Designing a Minibinder for a Cupin Domain Protein

The target is a cupin domain protein from Gimesia aquarii, and this sequence may cover just one domain of it: MAEESESLKDASHLYEVECTQYHAERPGFRIIELQISPTQSVPWHFHNHIQDAFYVIEGTLKIFLQDPKEEVILAPGNTYSVRPHRPHLVTNAGKTSATFLVLQGIGEYDFVPLGSNEE

The site lies mostly on beta strands, where hydrophobic side chains sit among polar and charged ones, and extends into the adjoining loops. The binder is a helical protein of 67 residues that starts as: MSKELKKLLKRLEKEAPKQAEVIKAFLENGADEEYWAEYIKNVLKNPKDLKELEKIFDKVIKRAERR

Backbone model:
Amino acid sequence: MAEESESLKDASHLYEVECTQYHAERPGFRIIELQISPTQSVPWHFHNHIQDAFYVIEGTLKIFLQDPKEEVILAPGNTYSVRPHRPHLVTNAGKTSATFLVLQGIGEYDFVPLGSNEE
Amino acid sequence: MSKELKKLLKRLEKEAPKQAEVIKAFLENGADEEYWAEYIKNVLKNPKDLKELEKIFDKVIKRAERR
């Protein structure tokens, strides 16, 4: 059901990644590169205003989604977009680091974690 | 795909083929068409940003192709 909905402007303290690189950043739009290990993930969350557009550079991502329930596996060059308000969990499906872009916008960035209800 | 977005993509392909390639891939996977139409309109109005972003997409595509 409905979870605690705390909108965060900066979620860097909620999860660990191997590397972060900002390729472009301007009001309402940014392109970030993330690298995660096989055991790291971006926890279950959604955004109120922005779309996340994923592009995989290296390794393999597995994204779990809700509304509707879906699981997608992304290899290098593969893409997937997550509209605002759609909960998703970003994981590494491989045995080596996964590197990917997240194009975020257009709108004010926030991060709404789902709390302890993820699987 | 809407006719407006198709037209915007054709313009983008001429000026920024790498960006167009990536955006087309997003659209094949259910991306928000309104978002990408707005993105394309914005970058086409700013040639400096268009060039900068094209270099970024070119690099990331090459990295993805290398494995």

Initially, the binder's helix 2 lies against target Ala53, Tyr55 and Thr79, helix 3 meets target Phe29, Gln51 and Ile106, and helix 4 covers target His23, Ile31 and Ile57. Each mutant is made from, and compared with, the best binder so far, called the working design. Swaps always refer to the binder. All structures and outcomes here come from computation, not from experiment.

Mutant 1. What's the binding verdict on p.Phe26Glu, p.Arg63Tyr and p.Ala64Glu? Prediction: Unfavorable, with much weaker binding. Before the swaps, Phe26 in helix 2 nestles against target Ala53, Phe54, Thr79, Tyr80 and Leu103. In helix 4, Arg63 forms a salt bridge with target Glu33, and Ala64 touches target Tyr55. The mutant cannot be placed reliably. Putting carboxylates against nonpolar surface while removing a charge pair is a plausible cause.

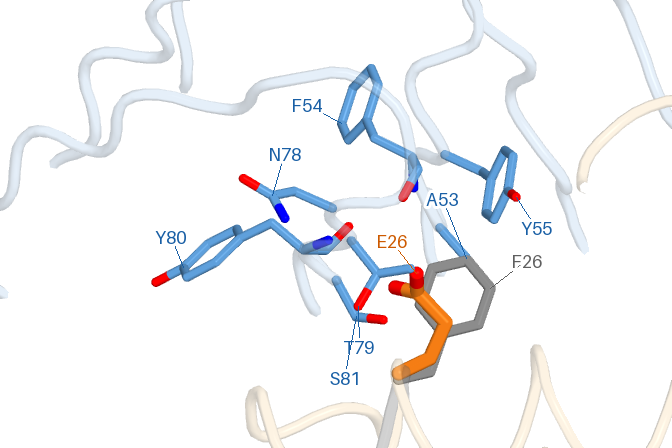
The p.Phe26Glu swap, overlaid on the earlier pose near target Ala53, Phe54 and Thr79, with the old side chain gray, the new one orange and target residues blue. In every panel, a dashed line is a polar contact in that particular model; the text follows the consensus of the predictions, so the two can differ.

Mutant 2. In which direction does p.Tyr35Phe shift affinity? Prediction: Upward; affinity likely rises. Tyr35 in helix 3 rests on target Gln51. Phenylalanine keeps that contact and adds target Gly105 and Ile106, which suggests that the ring settles better against this nonpolar patch without its hydroxyl. The swap enters the working design.

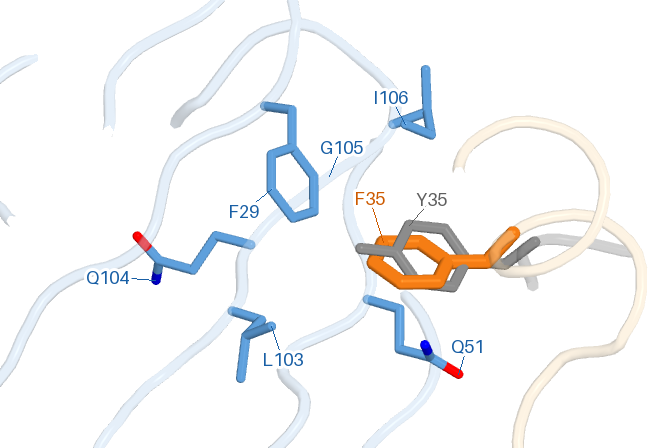
The p.Tyr35Phe swap beside target Gln51, Gly105 and Ile106.

Mutant 3. Up, down or flat: how do p.Pro47Gly and p.Arg67Gln affect binding? Prediction: Up. At the binder's tail, Arg67 touches target Pro76, while glutamine reaches target Glu58 as well. Loop position 47 has no lasting target contact either way. A better-fitting tail or a more flexible loop could be responsible, and both swaps are carried forward.

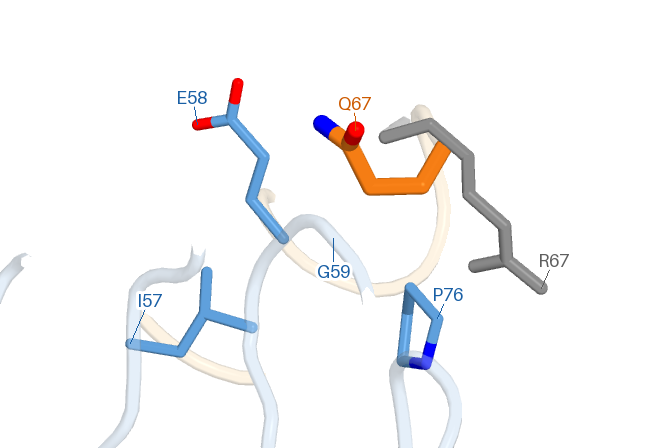
The p.Arg67Gln swap near target Glu58 and Pro76.

Mutant 4. How does p.Val60Leu fare compared with the working design? Prediction: It fares far worse. Val60 in helix 4 fits against target Tyr55, Ile57 and Leu101, and leucine loses the tyrosine contact. Since leucine is also hydrophobic, the likely trouble is extra bulk where the helix approaches the strands. Valine stays.

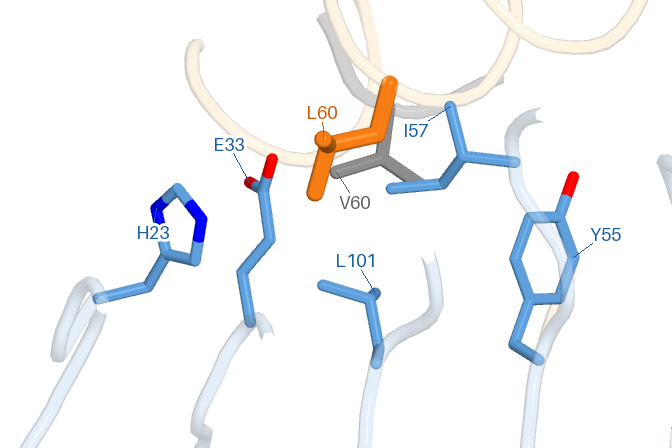
The p.Val60Leu swap facing target Tyr55, Ile57 and Leu101.

Mutant 5. Weaker or stronger: the binder with p.Tyr39Phe, p.Asp49Glu and p.Gln67Tyr? Prediction: Much weaker. The ring at position 39 in helix 3 still meets target Phe29. However, lengthening loop residue Asp49 breaks its salt bridge with target Arg26, and Tyr67 gives up the tail's contacts with target Glu58 and Pro76. Either loss may matter, and no swap is kept.

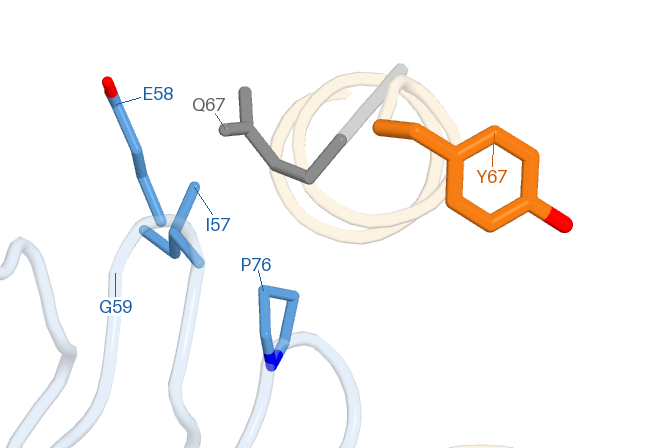
The p.Gln67Tyr swap with target Glu58 and Pro76.

Mutant 6. How does affinity change with p.Asp32Phe and p.Leu53Phe? Prediction: It falls steeply. The backbone of loop residue Asp32 hydrogen-bonds to target Gln51, and Leu53 in helix 4 grazes target Ala24, Arg26 and Ile31. The larger rings may not fit, but the mutant has no dependable modelled arrangement to show why. Both are dropped.

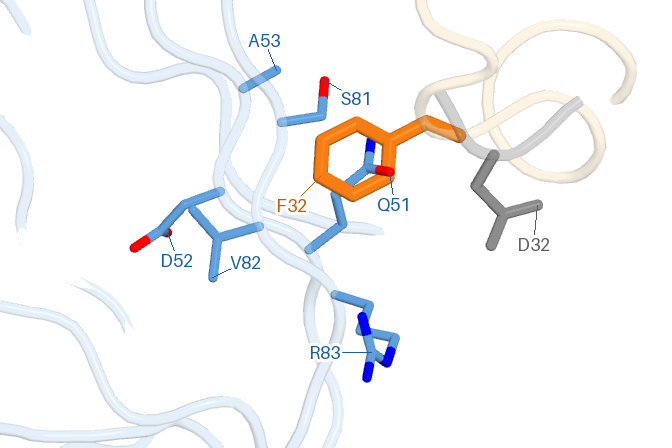
The p.Asp32Phe swap, overlaid on the earlier pose near target Gln51 and Arg83.

Mutant 7. What's the binding verdict on p.Asp49Ser with p.Arg63Asn? Prediction: Unfavorable, by a wide margin. Ser49 loses the loop's salt bridge to target Arg26. Asn63 still touches target Ile57 but loses the bridge to target Glu33. New packing elsewhere, on target Tyr55 and Ile31, apparently cannot make up for the missing charge pairs. The working design stands.

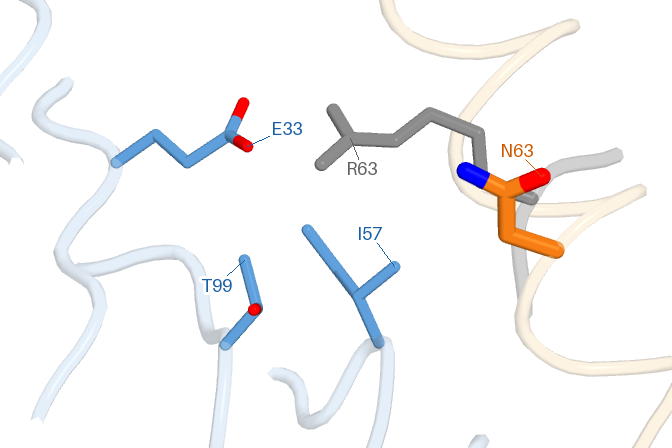
The p.Arg63Asn swap beside target Glu33 and Ile57.

Mutant 8. Which way do p.Ala31Asn and p.Leu53Met move affinity? Prediction: Neither way; it is likely about unchanged. Loop residue Ala31 only brushes target Ser81, whereas asparagine hydrogen-bonds to it. Met53 settles against target Ala24 and Phe29, while binder Phe26 loses target Leu103. The new hydrogen bonding may merely repay the cost of displacing water. Neither swap is adopted.

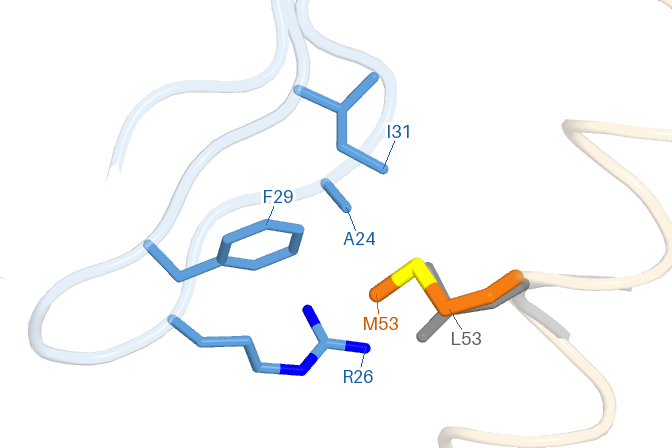
The p.Leu53Met swap among target Ala24, Arg26, Phe29 and Ile31.

Mutant 9. Does binding go up, go down or stay flat with p.Glu13Lys and p.Gln67Arg? Prediction: Down. Position 13 in helix 1 makes no stable target contact with either charge. Restoring Arg67 loses the contacts with target Glu58 and Pro76. Like mutant 3, this hints that glutamine suits the tail, though neither comparison isolates it. Both swaps are discarded.

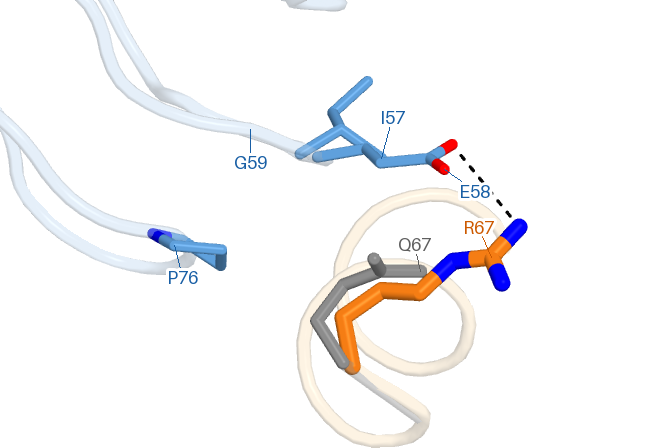
The p.Gln67Arg swap with target Glu58 and Pro76.

Mutant 10. How does the binder fare with p.Tyr39Lys and p.Glu52Asp? Prediction: Far worse. In the working design, Tyr39 leans on target Phe29, and Glu52 in helix 4 pairs with target Arg26. No trustworthy placement emerges for the mutant. Lysine may be a poor substitute for aromatic packing, and aspartate may be too short for the salt bridge. Neither is retained.

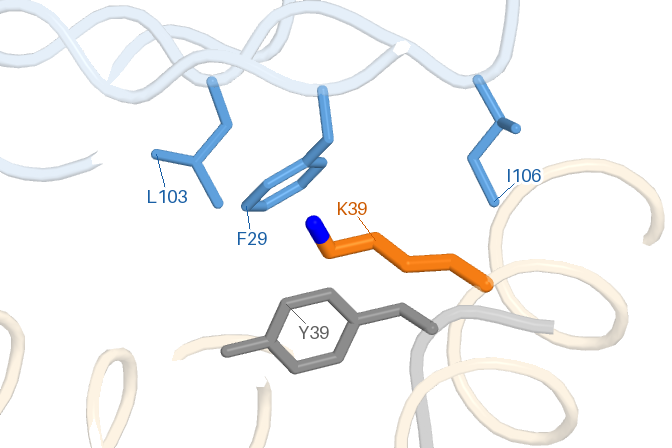
The p.Tyr39Lys swap near target Phe29, Leu103 and Ile106.

Mutant 11. Is binding weaker or stronger with p.Ala25Ser, p.Asp32Glu and p.Arg63Phe? Prediction: Much weaker. Glu32 preserves the backbone hydrogen bond to target Gln51, but Ser25 in helix 2 loses the one to target Thr79. Phe63 lies on target Ile57 yet cannot pair with target Glu33, again suggesting that arginine's charge matters here. The working design is unchanged.

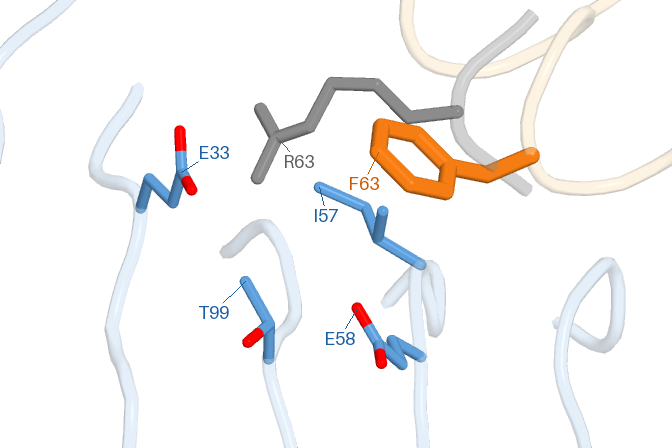
The p.Arg63Phe swap beside target Glu33, Ile57 and Glu58.

Mutant 12. What happens to affinity with p.Glu15Val, p.Ile56Val and p.Val60Ala? Prediction: It rises sharply. Position 15 in helix 1 stays off the interface. In helix 4, Val56 maintains the contact with target His23, and Ala60 keeps target Ile57 while releasing target Tyr55 and Leu101. Elsewhere, binder Phe26, Trp36 and Tyr39 gain target Tyr55, Ala53 and Leu103, respectively, although some contacts disappear, including the salt bridge from binder Asp49. Smaller side chains may let the helices seat better, but no single swap can take the credit. All three join the working design.

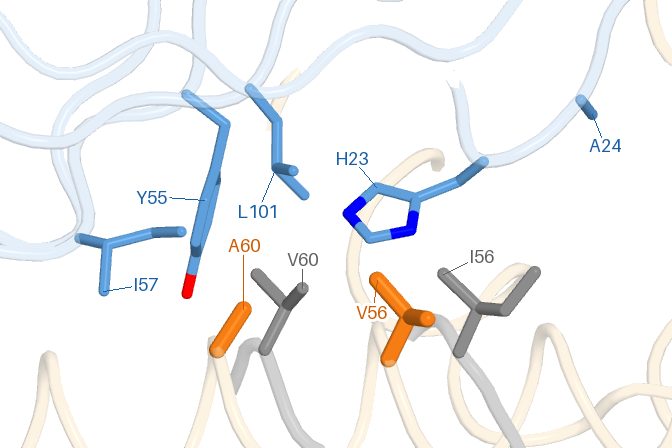
The p.Val60Ala and p.Ile56Val swaps facing target His23, Tyr55 and Ile57.

Mutant 13. What's the binding verdict on p.Gln19Tyr, p.Glu38Tyr and p.Val56Ile? Prediction: Unfavorable, with weaker binding. Tyr19 in helix 2 firms up a faint contact with target Ile31, while positions 38 and 56 keep touching target Ile106 and His23, respectively. However, binder Phe35 loses target Ile106, and binder Trp36 and Tyr39 lose target Leu103. The added bulk may unseat helix 3. These swaps are set aside.

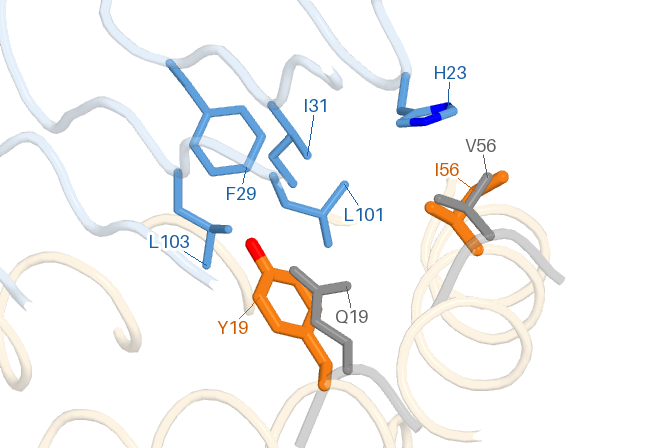
The p.Val56Ile and p.Gln19Tyr swaps near target His23, Ile31 and Leu103.

Mutant 14. In which direction does p.Asn46Gln shift affinity? Prediction: Downward; it likely drops a long way. At the end of helix 3, Asn46 hydrogen-bonds through its backbone to target Arg26 and also bonds to the backbone of target Pro27. Glutamine trades this for packing on target Phe29, and binder Asn42 and Lys48 lose contacts nearby. The same amide on a longer side chain apparently misses the required geometry. Asparagine stays.

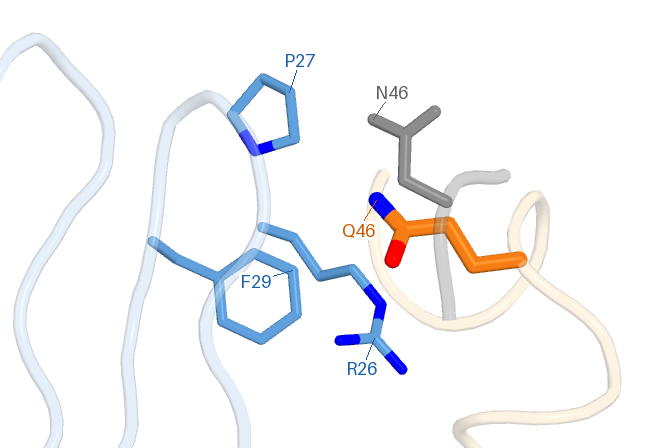
The p.Asn46Gln swap beside target Arg26, Pro27 and Phe29.

Mutant 15. Up, down or flat: where do p.Tyr39Phe and p.Asn46Val take binding? Prediction: Down. Phe39 keeps target Phe29 and Leu103 and adds target Ile31 and Ile106. Val46 rests against target Arg26 and Phe29 but loses asparagine's hydrogen bonds. Broader nonpolar contact seems not to replace that polar anchor, and the pair is left out.

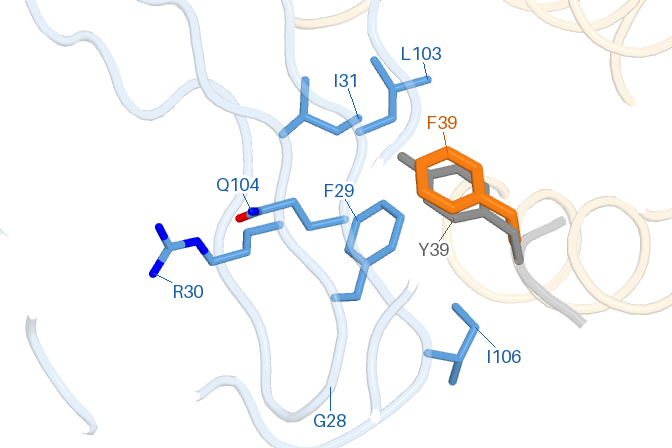
The p.Tyr39Phe swap among target Phe29, Ile31, Leu103 and Ile106.

Mutant 16. How do p.Gln19Met and p.Ala31His fare against the working design? Prediction: About equally. Methionine, like glutamine, only skims target Ile31, and His31 loses a marginal touch on target Ser81. Binder Tyr39 gains contact with target Gln104, Gly105 and Ile106 to no evident benefit. Neither swap is carried forward.

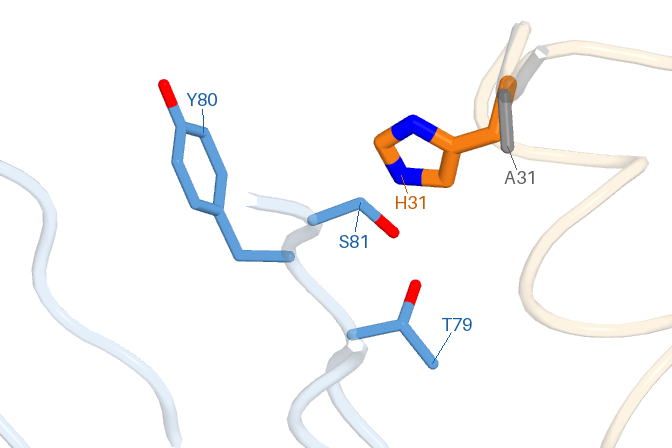
The p.Ala31His swap with target Thr79, Tyr80 and Ser81.

Mutant 17. Weaker or stronger: the binder with p.Arg66His? Prediction: Neither. Arg66, at the end of helix 4, scarcely reaches target Glu58, and histidine makes no lasting contact. So slight an encounter probably contributes little, even between opposite charges. The working design keeps arginine.

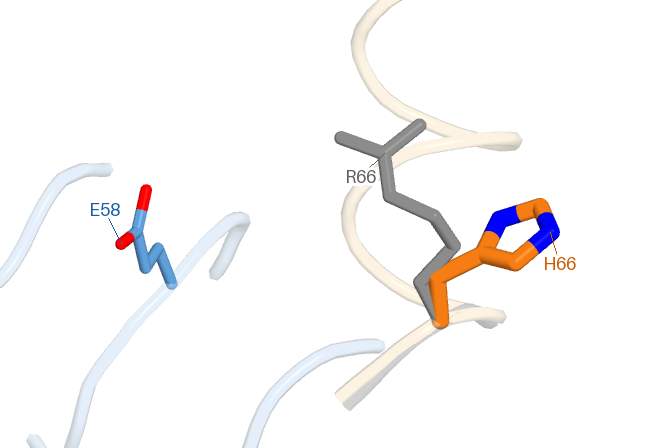
The p.Arg66His swap with target Glu58.

Mutant 18. How does affinity respond to p.Ala25Leu, p.Asn42Asp and p.Val43Tyr? Prediction: It falls greatly. Leu25 gains a backbone hydrogen bond to target Thr79. In helix 3, Asp42 exchanges contact with target Gly28 for a salt bridge to target Arg26, while Tyr43 loses valine's packing on target Phe29. Binder Asn46 also loses its hydrogen bonds, and binder Tyr39 leaves target Leu103. These losses plausibly outweigh the gains, and nothing is kept.

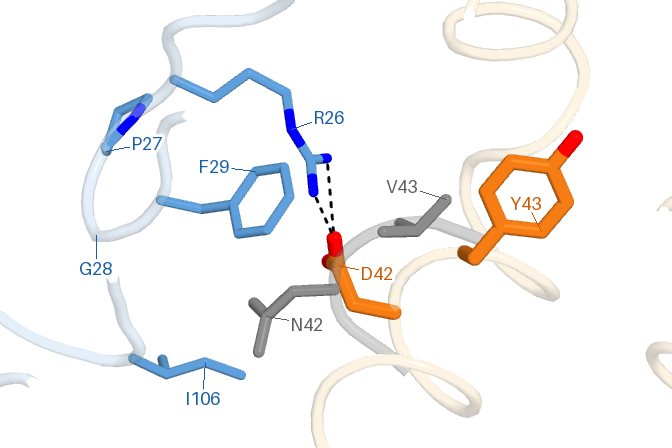
The p.Asn42Asp and p.Val43Tyr swaps near target Arg26, Gly28 and Phe29.

Mutant 19. What's the binding verdict on p.Gln19Leu? Prediction: Unfavorable, with weaker binding. A glancing contact with target Ile31 gives way to one with target Leu103, which explains little. The effect may be indirect: binder Asn46 loses its backbone bond to target Arg26 and its packing on target Pro27, although binder Asp49 regains its salt bridge. Glutamine stays.

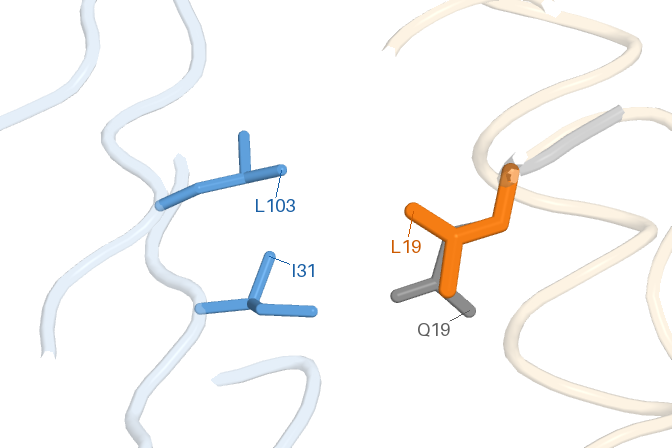
The p.Gln19Leu swap near target Ile31 and Leu103.

The best design overall is mutant 12, predicted to bind far better than the start. It carries p.Glu15Val, p.Tyr35Phe, p.Pro47Gly, p.Ile56Val, p.Val60Ala and p.Arg67Gln, giving this sequence: MSKELKKLLKRLEKVAPKQAEVIKAFLENGADEEFWAEYIKNVLKNGKDLKELEKVFDKAIKRAERQ

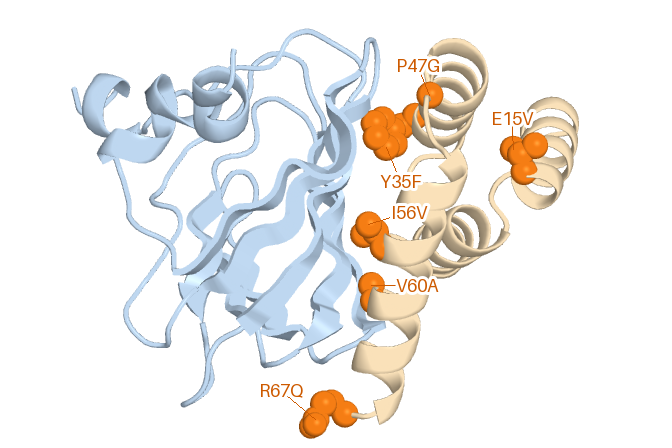
The final complex, with the target pale blue, the binder pale orange and side chains that differ from the start as orange spheres.

For this target, the predictions favor an aromatic center. Binder Phe26 covers target Ala53, Phe54 and Tyr55, while binder Trp36, Tyr39 and Phe57 gather around target Leu103. At binder position 35, phenylalanine is preferred to tyrosine beside target Gly105 and Ile106. Helix 4 appears to do best with small nonpolar side chains, Val56 and Ala60, although their benefit is seen only in a combined mutant.

Around that center, the predictions favor polar residues of suitable length and charge: binder Asn46 at target Arg26 and Pro27, binder Arg63 at target Glu33 and Glu58, and probably Gln67 at the binder's tail. They argue against leucine at binder positions 19 and 60 and against lengthening Asn46. Less directly, they disfavor putting charges in place of the central aromatics or removing the charge of Arg63. Extra contacts alone are not expected to strengthen binding, especially when they displace these anchors.